User: A histidine sits in a loop of nucleoid-associated protein MBIO_0769, from the Terrabacteria group, beside helices bearing leucines and acidic residues. What does this site ask of an antibody Fv?

The target is: MMDQAMLRKMQKLQQEVQEKTEQFMEETFKLEKHGIEVTAKGSKKIVSVKIKDSILLDPDDAETLEDLLSLVINELFDTIDEEQEKLMPAMPGLGGLGF

The starting design is: VH: EVQLVESGGGLVQPGGSLRLSCAASGFKGIILLMNWVRQAPGKGLEWVGQIDIASDGGTTHYAESVKGRFTISRDDSKNSLYLQMNSLKTEDTAVYYCARENFKTGDFDYWGQGTTVTVSS VL: DIVMTQTPLSLSVTPGQPASISCKSSQSLLKRNGGAYLNWVLQKPGQSPQRLIYEASTRASGVPDRFSGSGSGTDFTLKISRVEAEDVGVYYCMQSKDLYTFGQGTKLEIK

Modelled complex:
Amino acid sequence: MMDQAMLRKMQKLQQEVQEKTEQFMEETFKLEKHGIEVTAKGSKKIVSVKIKDSILLDPDDAETLEDLLSLVINELFDTIDEEQEKLMPAMPGLGGLGF
Amino acid sequence: EVQLVESGGGLVQPGGSLRLSCAASGFKGIILLMNWVRQAPGKGLEWVGQIDIASDGGTTHYAESVKGRFTISRDDSKNSLYLQMNSLKTEDTAVYYCARENFKTGDFDYWGQGTTVTVSS
Amino acid sequence: DIVMTQTPLSLSVTPGQPASISCKSSQSLLKRNGGAYLNWVLQKPGQSPQRLIYEASTRASGVPDRFSGSGSGTDFTLKISRVEAEDVGVYYCMQSKDLYTFGQGTKLEIK
């Protein structure tokens, strides 16, 4: 049985990690690149996609727009993952709490 | 046939100006990212700057050595890229290449033949 | 700026022999999902630069399989298993992580 002081410290740390994670999931992130703007939450829920350059709206070349959308969305999600990793530094025993 | 053709090079005095052009032809689809790269006589390759599409004429980035003196622009109706070079220095003497950036890989998949700029008193 | 350092700067090779060129970066060029922001460019005598290898190890279209790229992080290598006369030129590594920086170039000559 874990002693009471260690148990209380573990519970407080778990609550702090959960609160930071919940705040992060609602934070907005944006990437504008190649005439496309994507906004998403830390949860990776897409808030908006804007095609800002009409040259991308070519009915004879839909593939370029499709590839660009995939590229920009994935890059934004990679950025979100990187920022989320910064929330859990230097606590290796607790890095596996999962969210 | 896919081609990038630079033009507008020449001899210019220090402090002068010159405008280079790069004409693209034979490319399938739109051209998104274009770059200028230069090579001084007997030297290696040096990246100069980049332009990406954007609603107000393109997003640009420049090497520190040219920032504030060089301006990249584009005219998509002509499939053309431009490099305006102002306040030229002898150090700007080089062959100037335009290069297409592959937006998926980030490297340069097509290069032009180059145009020569000589800055000399 | 990411500094790219090539060695050697000059290489003289007997035809049919292998060649190896090293490229080191001042920062990691590792991509999040594998691969690398490291590319190789060849400039043959009197010609424009041309794409050789991208993403550290992927040969560009038309590049013979005697060319191979390898490495990760900060250390990269270009190898030619059997040098031929048409391989003469200057080889540049180029990082594509933070805009672009070229190495100094390695001039390959036939001995």

Model: That histidine, His34, meets VH Leu33, Asp52 and Ile53, while VH Ile30 and Phe103 rest on the target's helices. Numbering is sequential along each chain, and residues without a VH or VL label are the target's. Every structure and change in binding here comes from computation, not measurement.

User: What does VH L32V do?

Model: It is predicted to be helpful, and this mutant becomes the current lead. The shorter CDR-H1 side chain trades contact with Leu68 for His34, while VH Ile53 loses Asp53. These shifts don't clearly explain the gain.

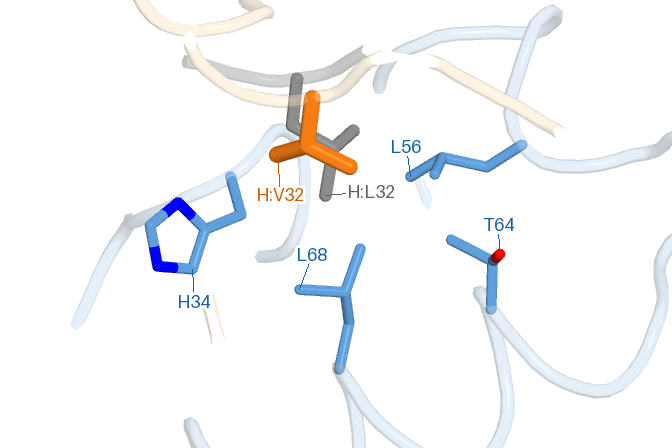
VH L32V near His34 and Leu68, with the old side chain gray, the new one orange and target residues blue. Here and below, any dashes link polar atoms that lie close in one sampled model; the text goes by what most predictions agree on, which may be fewer bonds.

User: And adding VH S55D and F103L?

Model: The modelled interface deteriorates. In CDR-H2, VH Asp55 leaves Lys52 and makes a backbone hydrogen bond to Asp53, but brings two negative charges together. In CDR-H3, VH Leu103 keeps Leu68 and loses Thr64 and Asp67. Repulsion or lost packing could be responsible.

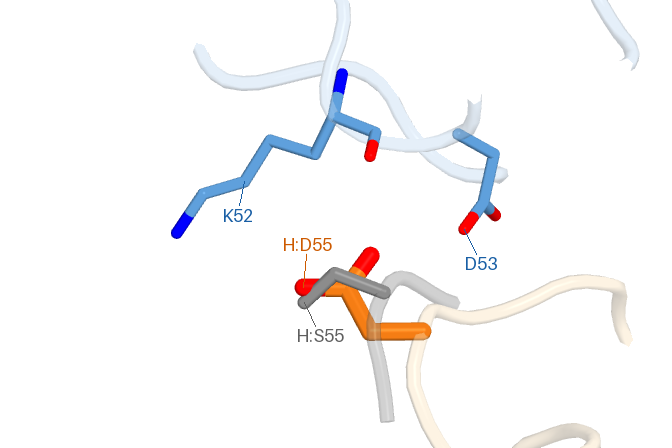
VH S55D beside target Lys52 and Asp53.

User: What about VH D52L with F103Y?

Model: That mutant comes out far behind in the prediction. VH Asp52 hydrogen-bonds to both the backbone and side chain of His34, which leucine's side chain cannot do. VH Tyr103 gains a hydrogen bond to Asp67 and reaches Leu71, but loses Thr64.

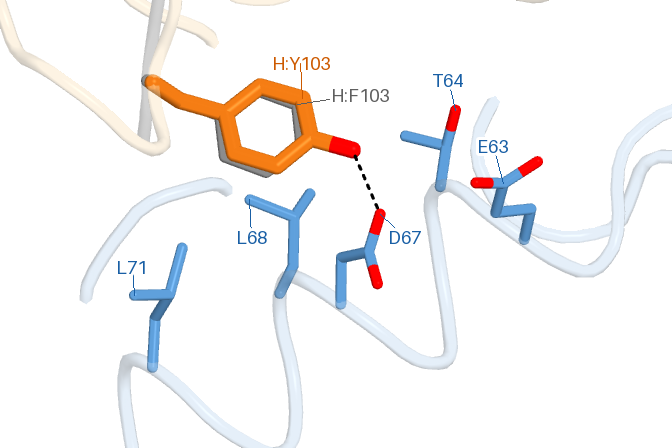
VH F103Y with target Thr64, Asp67, Leu68 and Leu71.

User: How do VH D52E and VL R32K fare?

Model: Together they are computed to be unfavorable, although both preserve charge. The longer VH Glu52 keeps a hydrogen bond to His34 but misses its backbone. In CDR-L1, lysine gives up arginine's contact with Asp78 and salt bridge to Glu82. Charge alone seems insufficient.

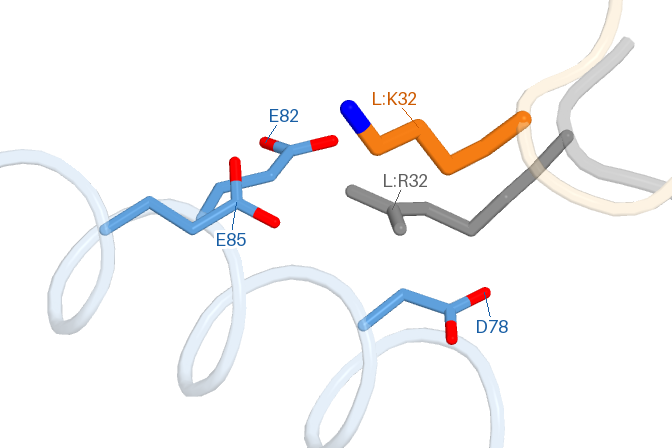
VL R32K near target Asp78, Glu82 and Glu85.

User: What happens with VH I30V and D52S?

Model: The modelled interaction gets weaker. VH Ile30 spans Ile55, Leu56, Asp61 and Thr64, whereas valine, one carbon smaller, retains only Ile55. VH Ser52 still hydrogen-bonds to His34, but lacks aspartate's packing and its bond to the backbone.

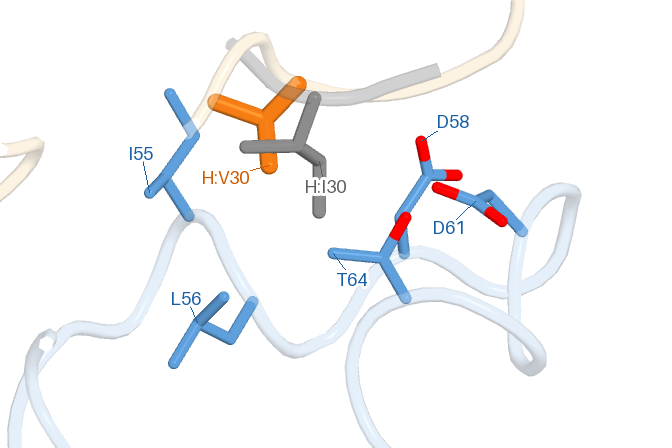
VH I30V among target Ile55, Leu56, Asp61 and Thr64.

User: And VH S55F with F103T?

Model: This pair is predicted to be very harmful. VH Phe55 only grazes Lys52 and Asp53, so its ring adds little contact. The small VH Thr103 holds just Leu68, and VH Ile30 loses much of its packing. A new salt bridge from VH Lys104 to Glu63 apparently cannot compensate.

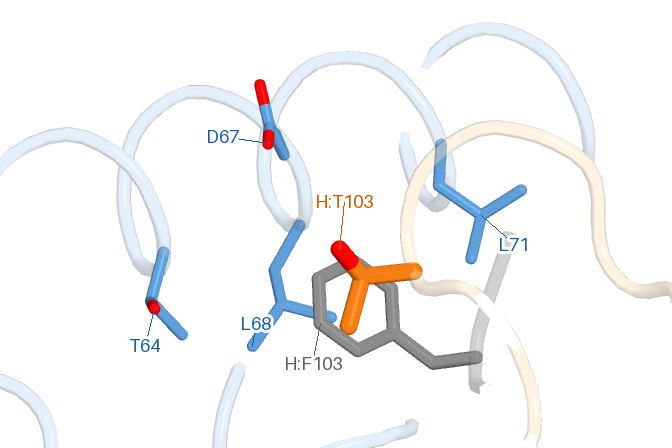
VH F103T facing target Thr64, Asp67 and Leu68.

User: What of VH S55Y and F103M?

Model: They come out behind the current lead in the prediction. VH Tyr55 keeps Lys52 and adds packing and a backbone hydrogen bond at Asp53. The flexible VH Met103 lies against Leu68 and Leu71 but abandons Thr64 and Asp67, which may outweigh those additions.

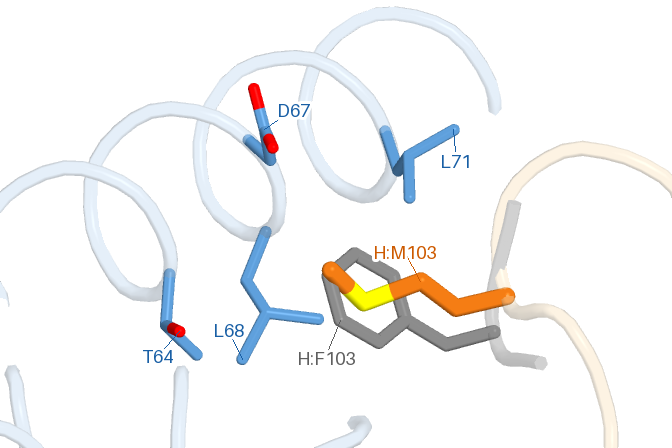
VH F103M alongside target Thr64, Asp67, Leu68 and Leu71.

User: How about VH D52N plus S55D?

Model: The combination is computed to be unfavorable. VH Asn52 resembles aspartate in shape, but swaps an acceptor oxygen for a donor group, possibly why the bond to the His34 backbone disappears. VH Asp55 loses Lys52 and scarcely reaches Asp53.

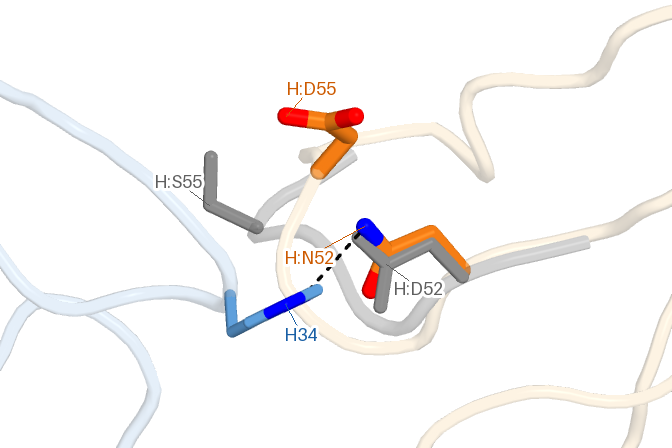
VH D52N and S55D with target His34, the old binder overlaid on the new pose.

User: What does VH F103V do alone?

Model: The modelled interaction weakens. Valine retains Leu68 but not Thor64 or Asp67; elsewhere, VL Arg32 loses its salt bridge to Glu82. This single substitution suggests that a hydrophobic side chain is not enough here, and that the phenyl ring's fit along the helix matters.

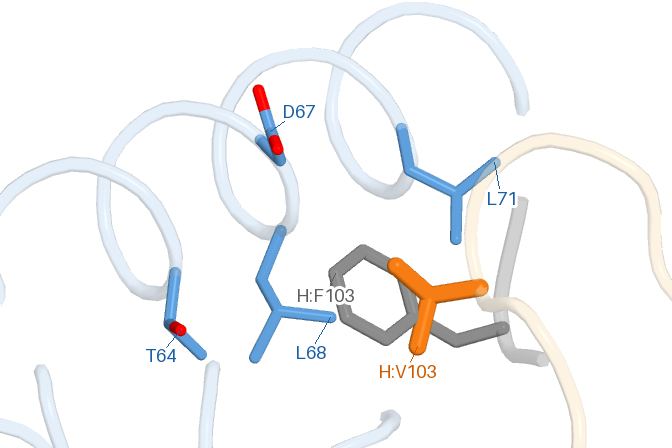
VH F103V next to target Thr64, Asp67 and Leu68.

User: And VH D52N with A54K?

Model: The modelled interface deteriorates sharply. VH Asn52 again misses the His34 backbone, while VH Lys54 merely brushes Glu32 and Asp53, forming no salt bridge. The alanine it replaces also makes little contact, so the size of the drop is not fully explained.

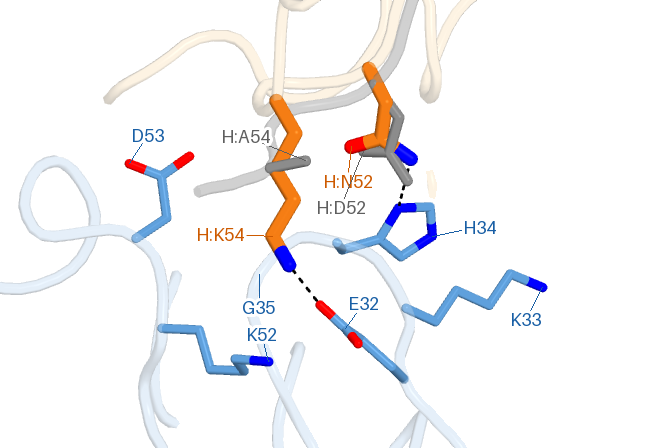
VH D52N and A54K around target Glu32, His34 and Asp53.

User: What about VH S55H?

Model: It is predicted to be harmless, with no clear gain, so the current lead stays. Histidine rests against Lys52 as serine does, suggesting there is room for a larger side chain.

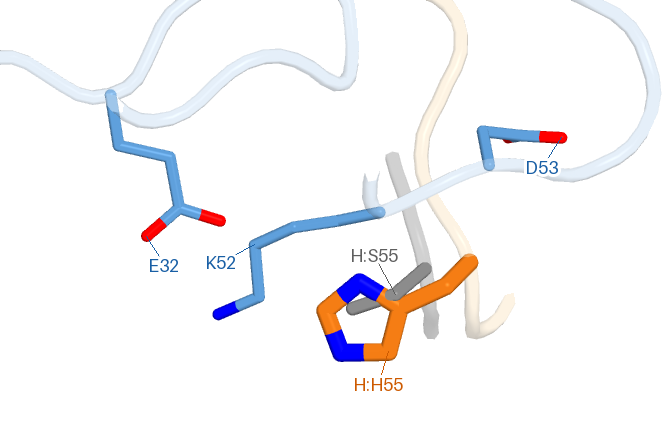
VH S55H near target Glu32, Lys52 and Asp53.

User: Does VH A54N change anything?

Model: It comes out about level in the prediction and is not kept. Alanine hardly meets Asp53, whereas asparagine makes a backbone hydrogen bond to it. That bond may only repay the cost of displacing water.

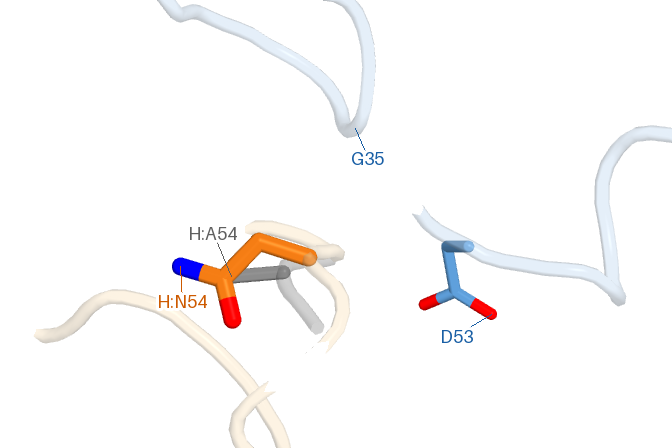
VH A54N beside target Gly35 and Asp53.

User: And VH S55T?

Model: The modelled interaction is essentially unchanged, and serine stays. Threonine exchanges packing against Lys52 for a hydrogen bond to that residue's backbone, apparently an even trade.

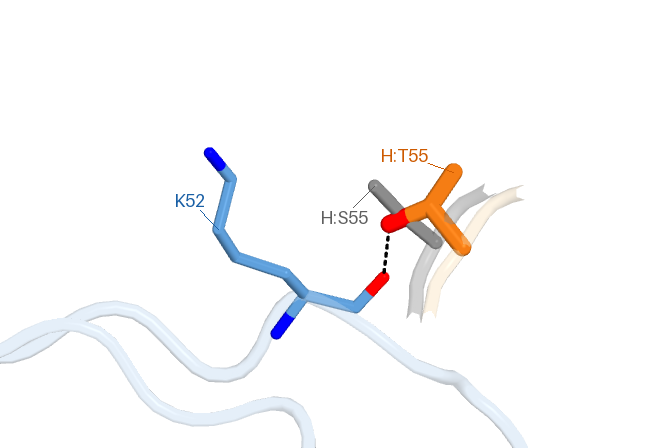
VH S55T with target Lys52.

User: How does VH I53H with A54I do?

Model: It is computed to be strongly unfavorable. VH Ile53 touches His34, Ile55 and Leu56 and shares a backbone hydrogen bond with Gly35; the more polar histidine keeps only His34. VH Ile54 gains packing on Asp53, but uncovering the hydrophobic pair plausibly costs more.

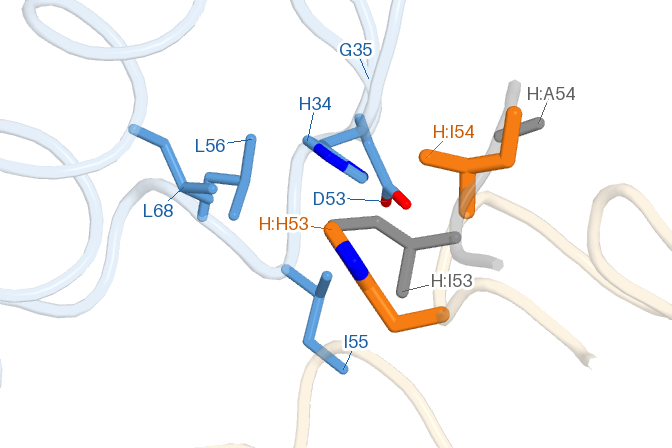
VH I53H and A54I among target His34, Asp53, Ile55 and Leu56.

User: What about VH I30H and I53Y?

Model: This mutant is predicted to be harmful. VH His30 gains a hydrogen bond to Asp58 but releases Leu56 and Thor64. VH Tyr53 preserves isoleucine's packing partners without the Gly35 bond. The new polar contact may be a poor replacement for nonpolar packing.

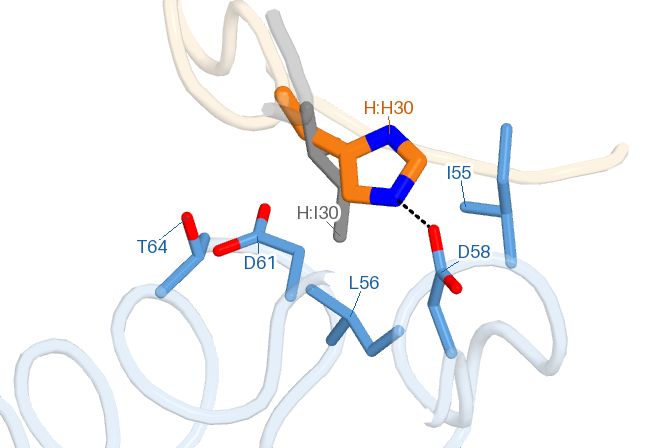
VH I30H near target Ile55, Leu56, Asp58 and Asp61.

User: And VH I30Y with F103S?

Model: The modelled interaction gets much weaker. VH Tyr30 keeps the backbone bond to Asp61 but packs against Ile55 alone, and VH Ser103 touches only Leu68. Two hydrophobic patches thin out together, which new VL hydrogen bonds to Asp78 seem unable to offset.

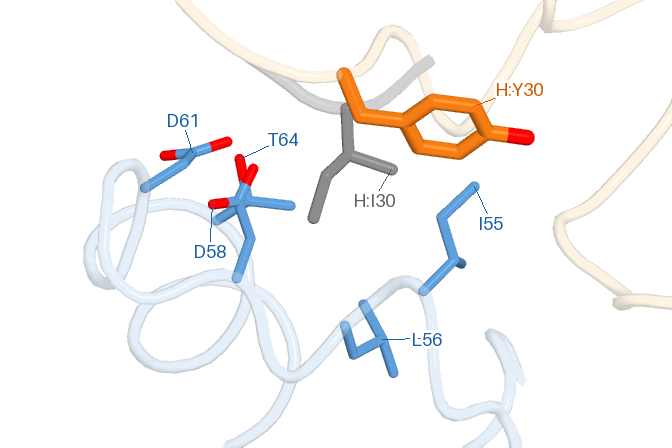
VH I30Y with target Ile55, Leu56, Asp61 and Thr64.

User: What do VH G29N and I53L do?

Model: The modelled interface improves, making this mutant the current lead. Where glycine scarcely reaches Asp61, VH Asn29 lies against it and forms a hydrogen bond. VH Leu53 loses the Gly35 bond but keeps His34, Ile55 and Leu56 and adds Asp53. Either substitution, or both, could account for the gain.

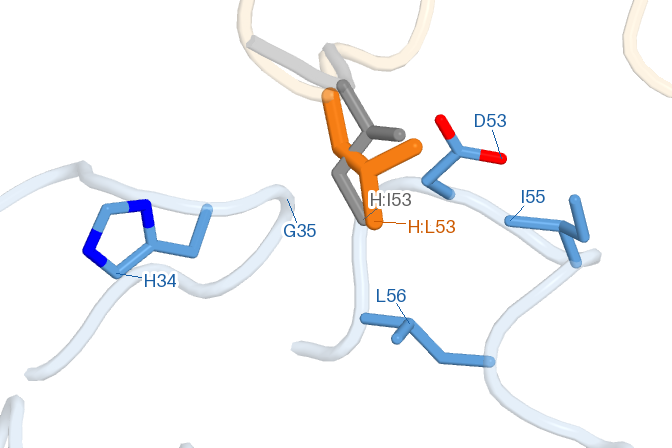
VH I53L amid target His34, Asp53, Ile55 and Leu56.

User: How about VH V32P with A54G?

Model: The pair is predicted to be harmless but no better, and is not carried forward. VH Val32 touches both His34 and Leu68 in the current lead, while proline keeps only Leu68. VH Gly54 adds a backbone hydrogen bond to Asp53, perhaps balancing the lost packing.

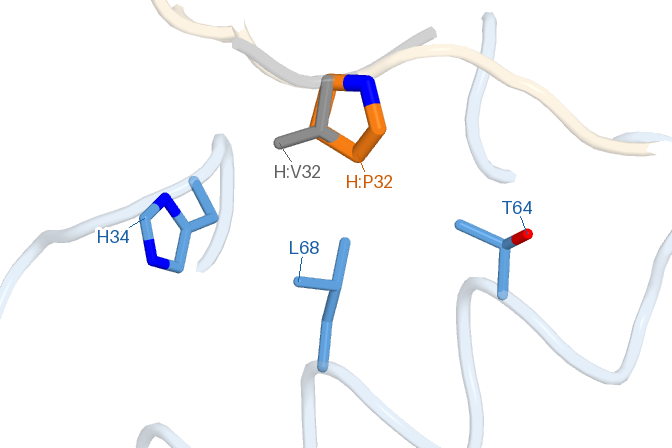
VH V32P near target His34, Thr64 and Leu68.

User: Which design ranks highest overall?

Model: The one carrying VH G29N, L32V and I53L. It comes out far ahead of the start in the prediction, with moderate confidence in its modelled interface.

Its sequence is: VH: EVQLVESGGGLVQPGGSLRLSCAASGFKNIIVLMNWVRQAPGKGLEWVGQIDLASDGGTTHYAESVKGRFTISRDDSKNSLYLQMNSLKTEDTAVYYCARENFKTGDFDYWGQGTTVTVSS VL: DIVMTQTPLSLSVTPGQPASISCKSSQSLLKRNGGAYLNWVLQKPGQSPQRLIYEASTRASGVPDRFSGSGSGTDFTLKISRVEAEDVGVYYCMQSKDLYTFGQGTKLEIK

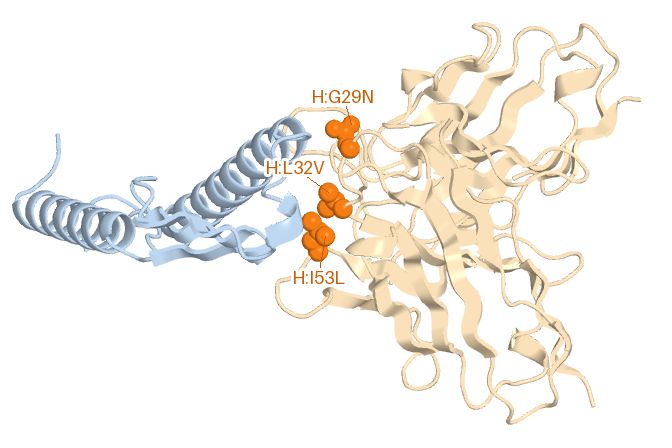
The whole final complex, target pale blue and binder pale orange, with side chains that differ from the start as orange spheres.

User: So what does this target want from a binder?

Model: The predictions favor aspartate at VH 52, bonding to both the side chain and backbone of His34, and phenylalanine at VH 103, spanning Thr64, Asp67 and Leu68. They favor aliphatic side chains, VH Ile30 and Leu53, over the target's Ile55 and Leu56, plus a compact residue such as valine at VH 32. Polar partners meet the acidic surface: VH Asn29 at Asp61, VH Lys104 at Asp67 and VL Arg32 at Asp78.

VH 54 and 55 tolerate some uncharged substitutions without predicted benefit. The predictions argue against replacing VH Phe103 or VH Asp52, putting rings at VH 30 or 53, or placing a negative charge at VH 55, near Asp53. Of those cautions, only the one for VH Phe103 has support from a single substitution; the others are inferred from pairs.